# Shaping a minibinder against a MarR family regulator

The target is a MarR family transcriptional regulator from Paenibacillus, a DNA-binding protein. The sequence used here may represent one domain of it.

Target sequence: MESKEALEHFIMYLQTINRHLRSQMFDQQAASLTRVQWLLMRNLYRNGASTIGQLAEHLDVRSSTMSQMVDRLEKAGFAYRESSDPDARVRWVKLTEQGERVIRQTEALWAETLSEPFKQFSDAERQQLLEYMHRLSDALPSKRT

The binder is a helical miniprotein of 71 residues.

Starting binder: MIELLSKKQRKRLYKGFKDMVKNGNEDRFYFALDEYMEEKDLTDEEYEELYDYFEDKYYFKFLYNGDDDEQ

This is the structural model for those sequences.
Amino acid sequence: MESKEALEHFIMYLQTINRHLRSQMFDQQAASLTRVQWLLMRNLYRNGASTIGQLAEHLDVRSSTMSQMVDRLEKAGFAYRESSDPDARVRWVKLTEQGERVIRQTEALWAETLSEPFKQFSDAERQQLLEYMHRLSDALPSKRT
Amino acid sequence: MIELLSKKQRKRLYKGFKDMVKNGNEDRFYFALDEYMEEKDLTDEEYEELYDYFEDKYYFKFLYNGDDDEQ
């Protein structure tokens, strides 16, 4: 009961922090990315090359809609499509070097946003928090299809 | 704000919010919300009000519905 309640609060805190980081980032980012563009690019950055089908399933959209979104990223210079074999039906979507730089810049804004709240913690407390988060992250199952 | 959503948009946001609360996959909810913001040119305040609507109405409903095995 108390352990379950603690997990519910932990999840709520994660969601609260994520919502705040997203909001602050879009106020400050210099590349003028839309929220949709950023979310798609971040998925590509985190997961690596992905097919249109994989992206569409992850975001619960039709493949035609995803293809149009990727076209817009290509026109902006942030993504491109690459065939991994002679069968042109399977094409991987990848970030360009510029697309990766933009995502790294937005992630740096997240760390900057957290720096002030983190001042309430001692160095030892920050180290312990990092260790707990690392152990939790390592205990999660690997992504599967 | 909620009244301006189509039936399809409301369903998508509902399912995405449920997926976020029950399964931790926030991308579907944020994507649907972000897409709606672009479509309707929502202000940041209107965007956050819409988020708050789903959180206020559904967060604990989805959370406890999955954890209600003691009844």
């Amino acid at each position: 009961m108390e352990s379950k309640e603690a997990l519910e609060h932990f999840i709520m805190y994660l969601q609260t922090i994520n919502r705040h980081l997203r909001s602050q980032m879009f106020d400050q980012q210099a590349a003028s990315l839309t929220r949709v563009q950023w979310l798609l690019m971040r998925n590509l950055y985190r997961n690596g090359a992905s097919t249109i089908g994989q992206l569409a399933e992850h975001l619960d959209v039709r493949s035609s809609t995803m293809s149009q979104m990727v076209d817009r990223l290509e026109k902006a210079g942030f993504a491109y499509r690459e065939s991994s074999d002679p069968d042109a039906r399977v094409r991987w979507v990848k970030l360009t070097e510029q697309g990766e730089r933009v995502i790294r810049q937005t992630e740096a804004l997240w760390a900057e946003t957290l720096s002030e709240p983190f001042k309430q913690f001692s160095d030892a407390e920050r180290q312990q928090l990092l260790e707990y988060m690392h152990r939790l992250s390592d205990a999660l199952p690997s992504k599967r299809t | 704000m909620i009244e301006l959503l189509s039936k399809k948009q409301r369903k998508r946001l509902y399912k995405g919010f449920k997926d976020m609360v029950k399964n931790g996959n926030e991308d579907r909810f944020y994507f649907a919300l972000d897409e709606y913001m672009e479509e309707k040119d929502l202000t940041d305040e209107e965007y956050e009000e819409l988020y708050d609507y789903f959180e206020d109405k559904y967060y604990f409903k989805f959370l406890y519905n999955g954890d209600d095995d003691e009844q």

The site on the target is mostly helical. It includes the arginines R19, R22 and R35, a nonpolar patch around V36, L59 and M69, and a loop bearing D60. The binder's second helix lies against the patch, while its third runs past the arginines toward the target's E8 and M12.

All structures and effects on binding described here are computed predictions, with nothing measured. Each variant is made from the current lead, the best design so far, and compared with it.

## D52N

What happens when an aspartate on the binder's third helix becomes a neutral asparagine? Predicted affinity decreases. D52 forms a salt bridge with target R19, whereas N52 only grazes that arginine. Binder D44 and Y47 also lose hold of target R35, and new salt bridges to target R42 apparently do not compensate. In this setting, the lost charge pairing is a plausible cost. The starting design remains the lead.

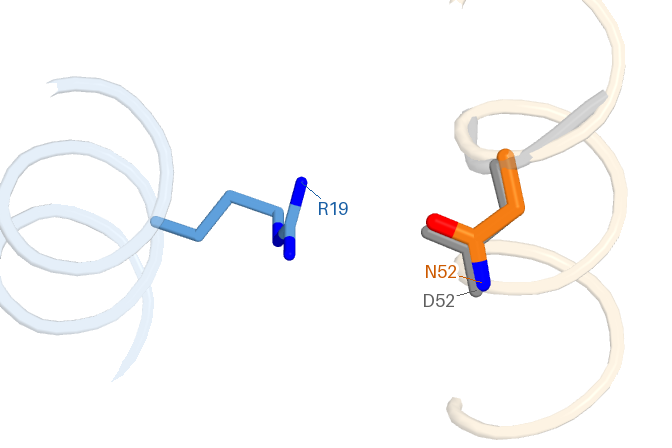
D52N near target R19, with the old binder laid onto the new pose, the old side chain in gray, the new one in orange and target residues in blue. Only one of the repeated predictions is pictured each time, with dashes for its possible hydrogen bonds; a bond that most other predictions lack is treated as absent in the text.

## G16H, D34A and D52N

And if D52N comes together with G16H in the first helix and D34A in the second? This variant outperforms the starting design in silico. Where glycine makes no steady contact, H16 packs against target D60 and hydrogen bonds to it, and binder R12 gains a salt bridge to the same aspartate. A34 gives up the salt bridge from D34 to target R22 but still rests on target R35 and V36. N52 now hydrogen bonds to target R19 and R22.

No single mutation can take the credit, though N52 shows that a residue's contacts depend on its company. All three are carried forward in the new lead.

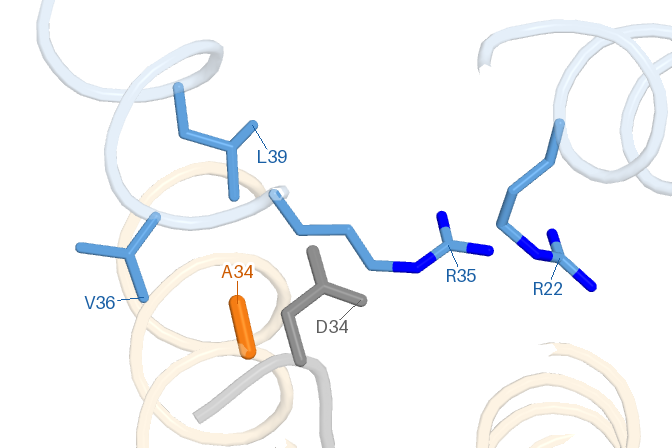
D34A with target R22, R35, V36 and L39.

## D44Q

How does glutamine fare in place of D44, early in the third helix? Predicted affinity is essentially unchanged. Binder D44 makes a salt bridge with target R35 but also sits near the like charge of target D27. Q44 has neither interaction and hydrogen bonds to the backbone of target S23. Losing an attraction and a repulsion together may come out even. The lead keeps D44.

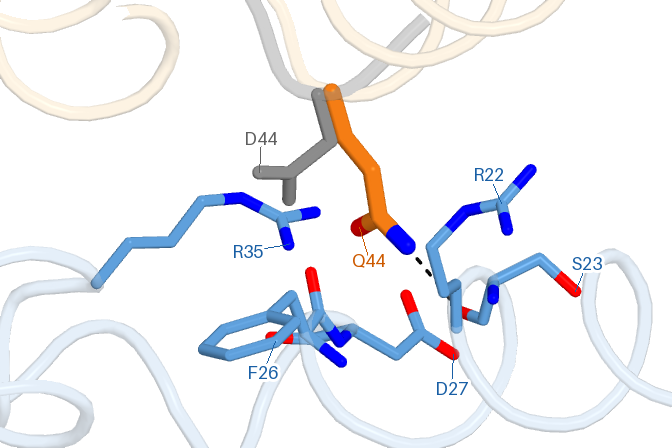
D44Q with target R22, S23, F26, D27 and R35.

## E35L

What does leucine do in place of a glutamate on the second helix? It is predicted to improve binding. Binder E35 packs against target M69, and L35 keeps that contact while also reaching target V36. Both partners are nonpolar, so the likely benefit is better packing without a carboxylate, which is costly to strip of water. E35L joins the lead.

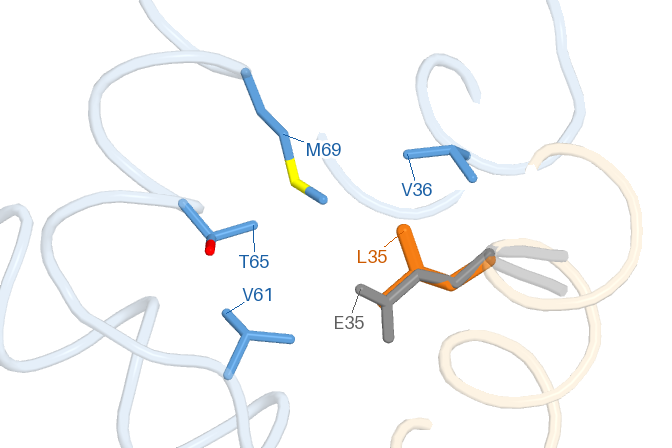
E35L with target V36, V61, T65 and M69.

## G24N

Does it matter if the glycine in the loop before the second helix becomes asparagine? The variant performs about as well as the current lead in silico. Binder G24 just brushes target R144, while N24 packs against target K143. This contact near the end of the target chain seems to add little, and G24 stays.

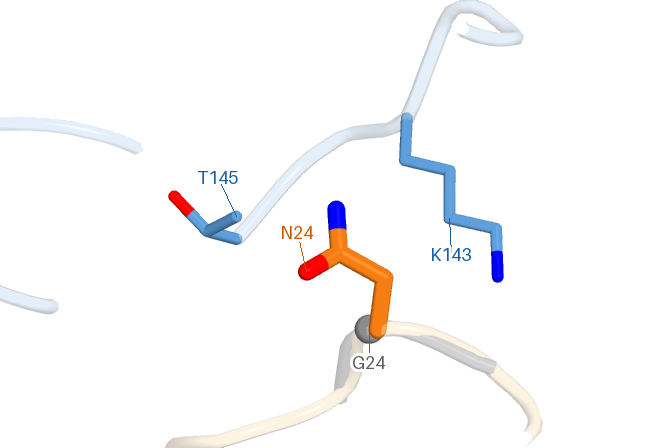
G24N with target K143 and T145.

## R12W

What follows from putting tryptophan in place of R12 in the first helix? Predicted affinity falls. Binder R12 holds target D60 through a salt bridge and a hydrogen bond to its backbone. W12 still hydrogen bonds to D60, but a neutral ring cannot pair with its charge. That suggests this acidic loop prefers a positive partner, and the lead retains R12.

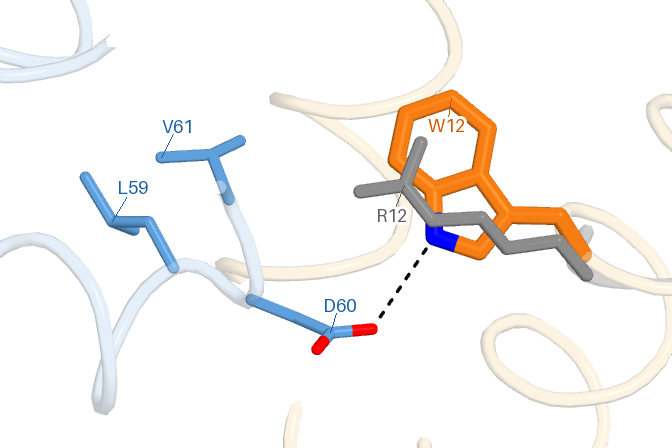
R12W with target L59, D60 and V61.

## E55K

How does the design respond to a charge reversal at E55, in the third helix? The mutation is predicted to impair binding. Binder E55 packs on target Q15 and forms a salt bridge with target R19, while K55 finds no steady contact. Binder E48 also trades its salt bridge with target R22 for one with R19. A positive side chain is probably unwelcome beside these arginines, and the lysine is dropped.

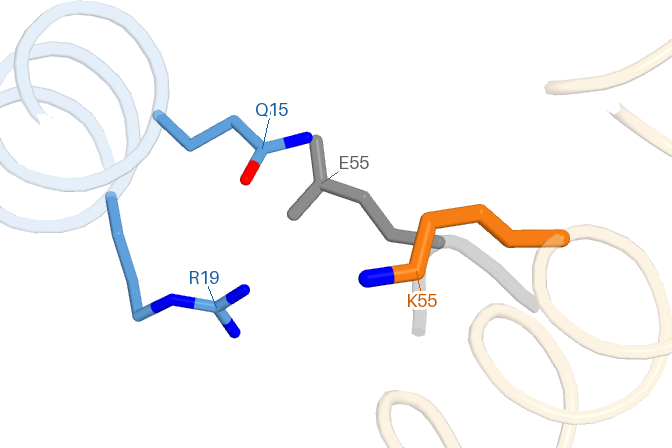
E55K with target Q15 and R19.

## E55R

What about arginine at the same position? It too underperforms the current lead in silico. Binder R55 makes only a glancing contact with target T16, the salt bridge to target R19 is gone, and binder E48 and Y51 lose their contacts with target R22. Two different bases giving the same result points to charge as the problem. E55 stays.

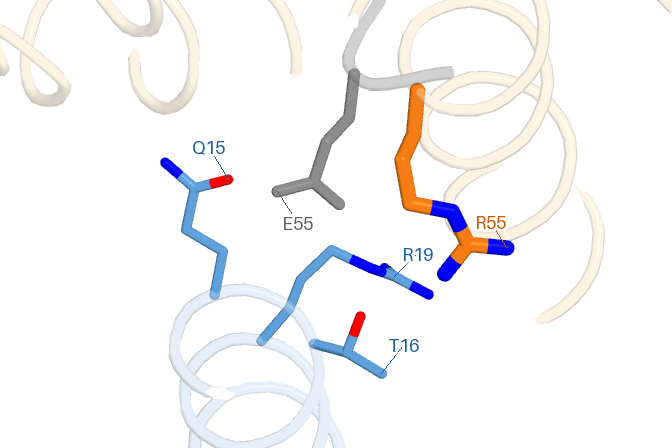
E55R with target Q15, T16 and R19.

## A34P

What is the effect of proline in place of A34, within the second helix? Predicted affinity decreases sharply. Binder P34 packs on target R35 and V36 just as alanine does, so its own contacts do not explain the drop. Nearby, binder M37 loses its packing on target R35. Proline lacks the amide hydrogen that a helix needs for its backbone hydrogen bonds, and it probably distorts this central helix. The lead keeps A34.

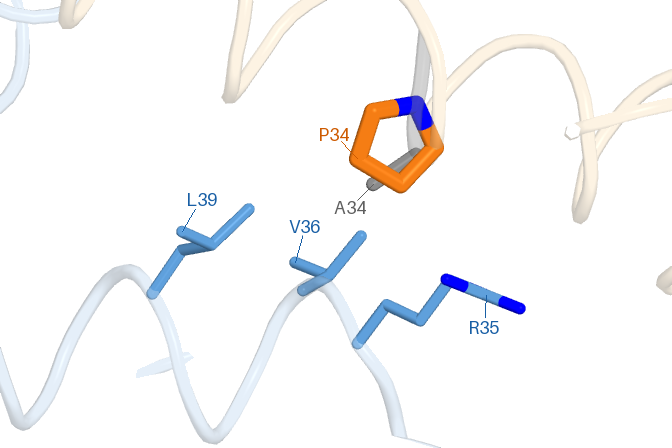
A34P with target R35, V36 and L39.

## E38D

Does shortening E38 to aspartate, late in the second helix, make a difference? Predicted affinity holds about level. Binder E38 hydrogen bonds to target T34 and packs on target V36, while the shorter D38 hardly reaches either. Those contacts therefore seem to contribute little, perhaps because water satisfies an exposed carboxylate just as well. The lead is unchanged.

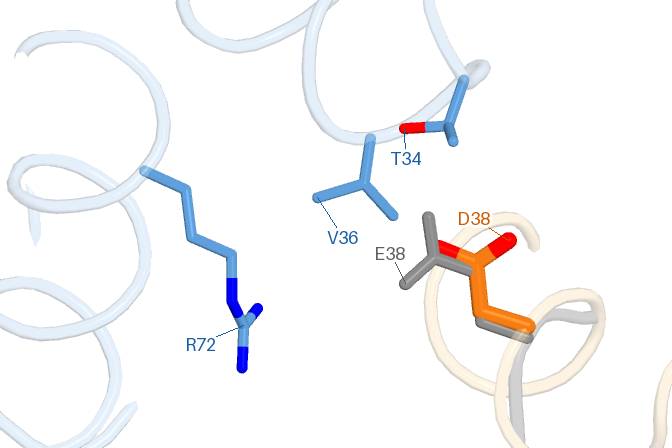
E38D with target T34, V36 and R72.

## L35F, E48Y and E55Q

How do L35F in the second helix and E48Y and E55Q in the third fare together? The combination is predicted to impair binding. Binder F35 keeps the contact with target M69 but exchanges V36 for T65. Y48 hydrogen bonds to target R35 and to the backbone of R22 and S23, replacing the salt bridges from E48 to R22 and R35. Q55 still packs on target Q15 but has no salt bridge to R19.

Removing two acids from a face that meets arginines is a plausible cause, although the three effects cannot be separated. None of these mutations is kept.

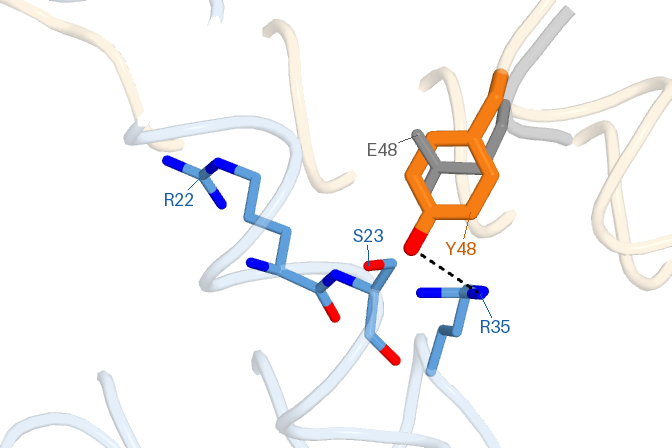
E48Y with target R22, S23 and R35.

## L35R

What if the binder's L35 becomes arginine instead? Predicted affinity barely moves. The new side chain packs on target V61 and M69, where leucine packs on V36 and M69. Arginine's long hydrocarbon stem may stand in for leucine while its charged tip stays in water. So the position need not be strictly nonpolar, and the earlier gain may owe much to removing the acid. L35 remains in the lead.

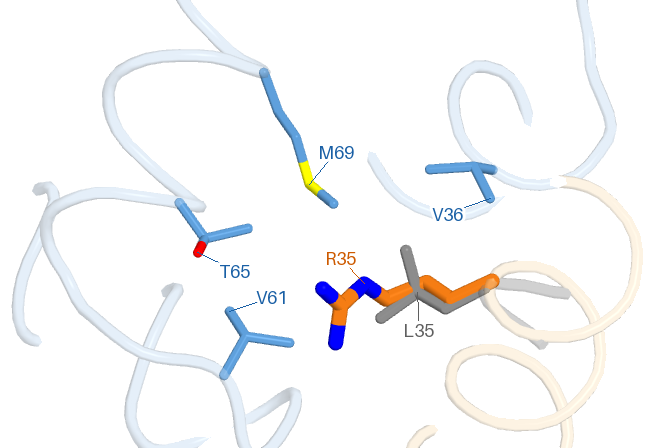
L35R with target V36, V61, T65 and M69.

## R28N

How does asparagine compare with R28, early in the second helix? It underperforms in silico. Binder R28 hydrogen bonds to the backbone of target E57 and H58 and lies along L59 and D60. N28 only skims H58, L59 and D60. Arginine's length and its hydrogen bond donors appear well suited to the carbonyls at the end of this target helix, and R28 is retained.

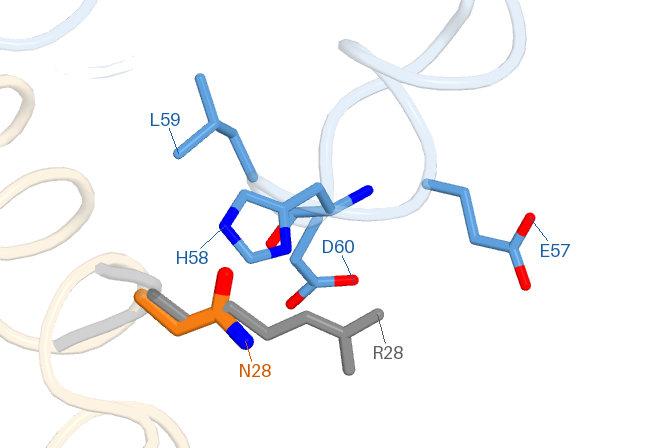
R28N with target E57, H58, L59 and D60.

## E70R

What does reversing the charge of E70, in the binder's tail, bring about? It is predicted to leave binding much as it is. Neither glutamate nor arginine makes steady contact with the target here, which fits the lack of effect. The mutation is not carried forward.

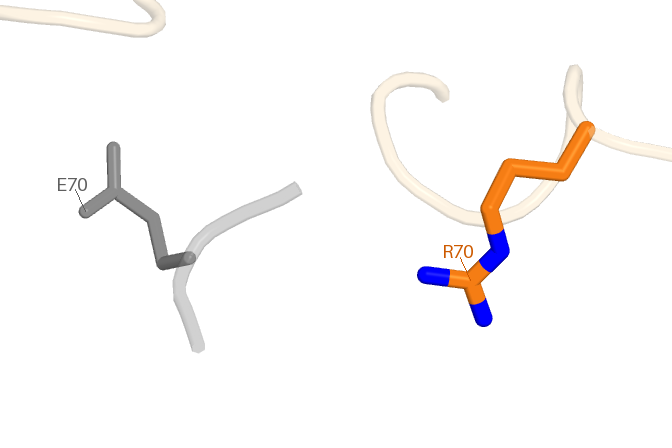
E70R, with the old binder laid onto the new pose and no target residue close enough to be drawn.

## F31H

What comes of exchanging one ring for another at F31, in the second helix? Predicted affinity drops steeply. Binder F31 nests among target V36, L39, L40, L59, V61 and M69, whereas H31 keeps only L59 and M69. The smaller, more polar ring probably leaves this hydrophobic pocket underfilled and brings in nitrogens that lack partners. The lead keeps F31.

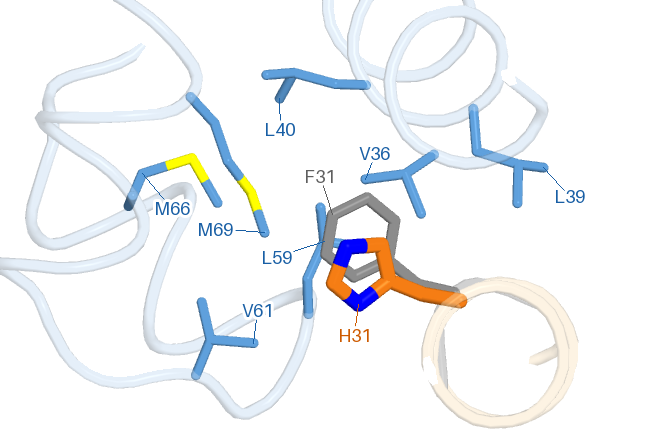
F31H with target V36, L39, L40, L59, V61, M66 and M69.

## E70S

And a small, neutral serine at binder position 70? This variant roughly matches the current lead in silico. Like E70, S70 has no steady contact with the target. Acidic, basic and neutral side chains all fare alike, so the position seems to lie outside the interface. E70 stays.

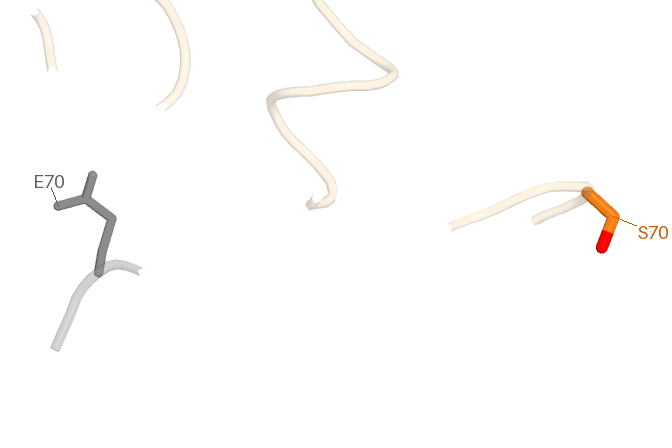
E70S, with the old binder laid onto the new pose and no target residue near enough to be shown.

## Y30S

What happens when Y30, on the second helix, shrinks to serine? Predicted affinity increases. Both side chains pack on target L39. Elsewhere, binder E55 gains packing against target R19, and binder D44 no longer sits close to target D27. Removing the bulky ring may let the helices settle more comfortably, but the contacts at position 30 do not explain the gain. Y30S is carried forward.

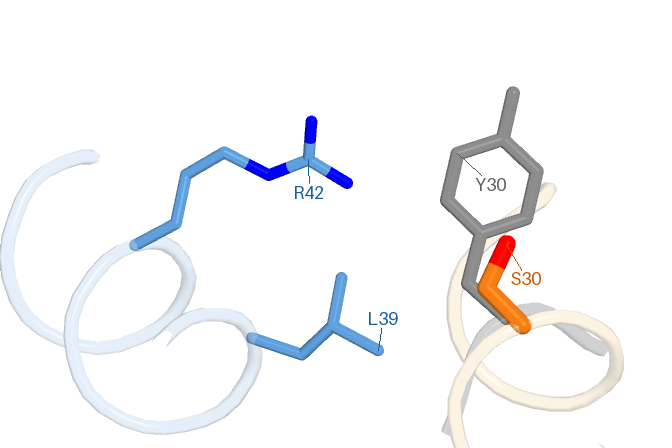
Y30S with target L39 and R42.

## The resulting design

The best design overall carries G16H, Y30S, D34A, E35L and D52N. It far outperforms the starting binder in silico, and its interface is predicted with confidence.

Final binder: MIELLSKKQRKRLYKHFKDMVKNGNEDRFSFALALYMEEKDLTDEEYEELYNYFEDKYYFKFLYNGDDDEQ

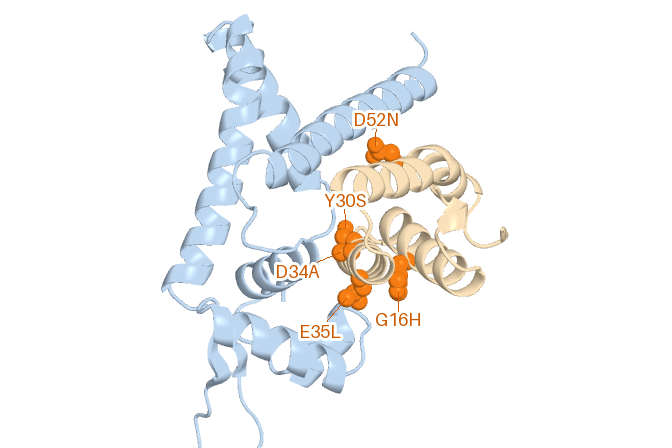
The whole final complex, with the target in pale blue, the binder in pale orange and the side chains that differ from the start as orange spheres.

## What this target wants from a binder

Above all, the predictions favor a large nonpolar ring at binder position 31, filling the pocket around target V36, L39, L40, L59, V61 and M69, and carried on an unbroken helix. Beside it, they favor leucine or arginine over glutamate at binder position 35, and serine over tyrosine at position 30.

Around the pocket, they favor complementary charge. Binder R12 and R28 grip the target's E57 to D60 stretch, joined by H16. On the third helix, binder E48 and E55 pair with target R19, R22 and R35, with E55 the more directly tested. H16, A34 and N52 are supported only as a set, and N52 alone is predicted to impair binding.

The changes to avoid, by these predictions, are histidine at binder position 31, proline at 34, a positive charge at 55, and neutral replacements such as tryptophan at 12 or asparagine at 28. Binder positions 24, 38, 44 and 70 tolerate the substitutions tried, with little change in predicted affinity.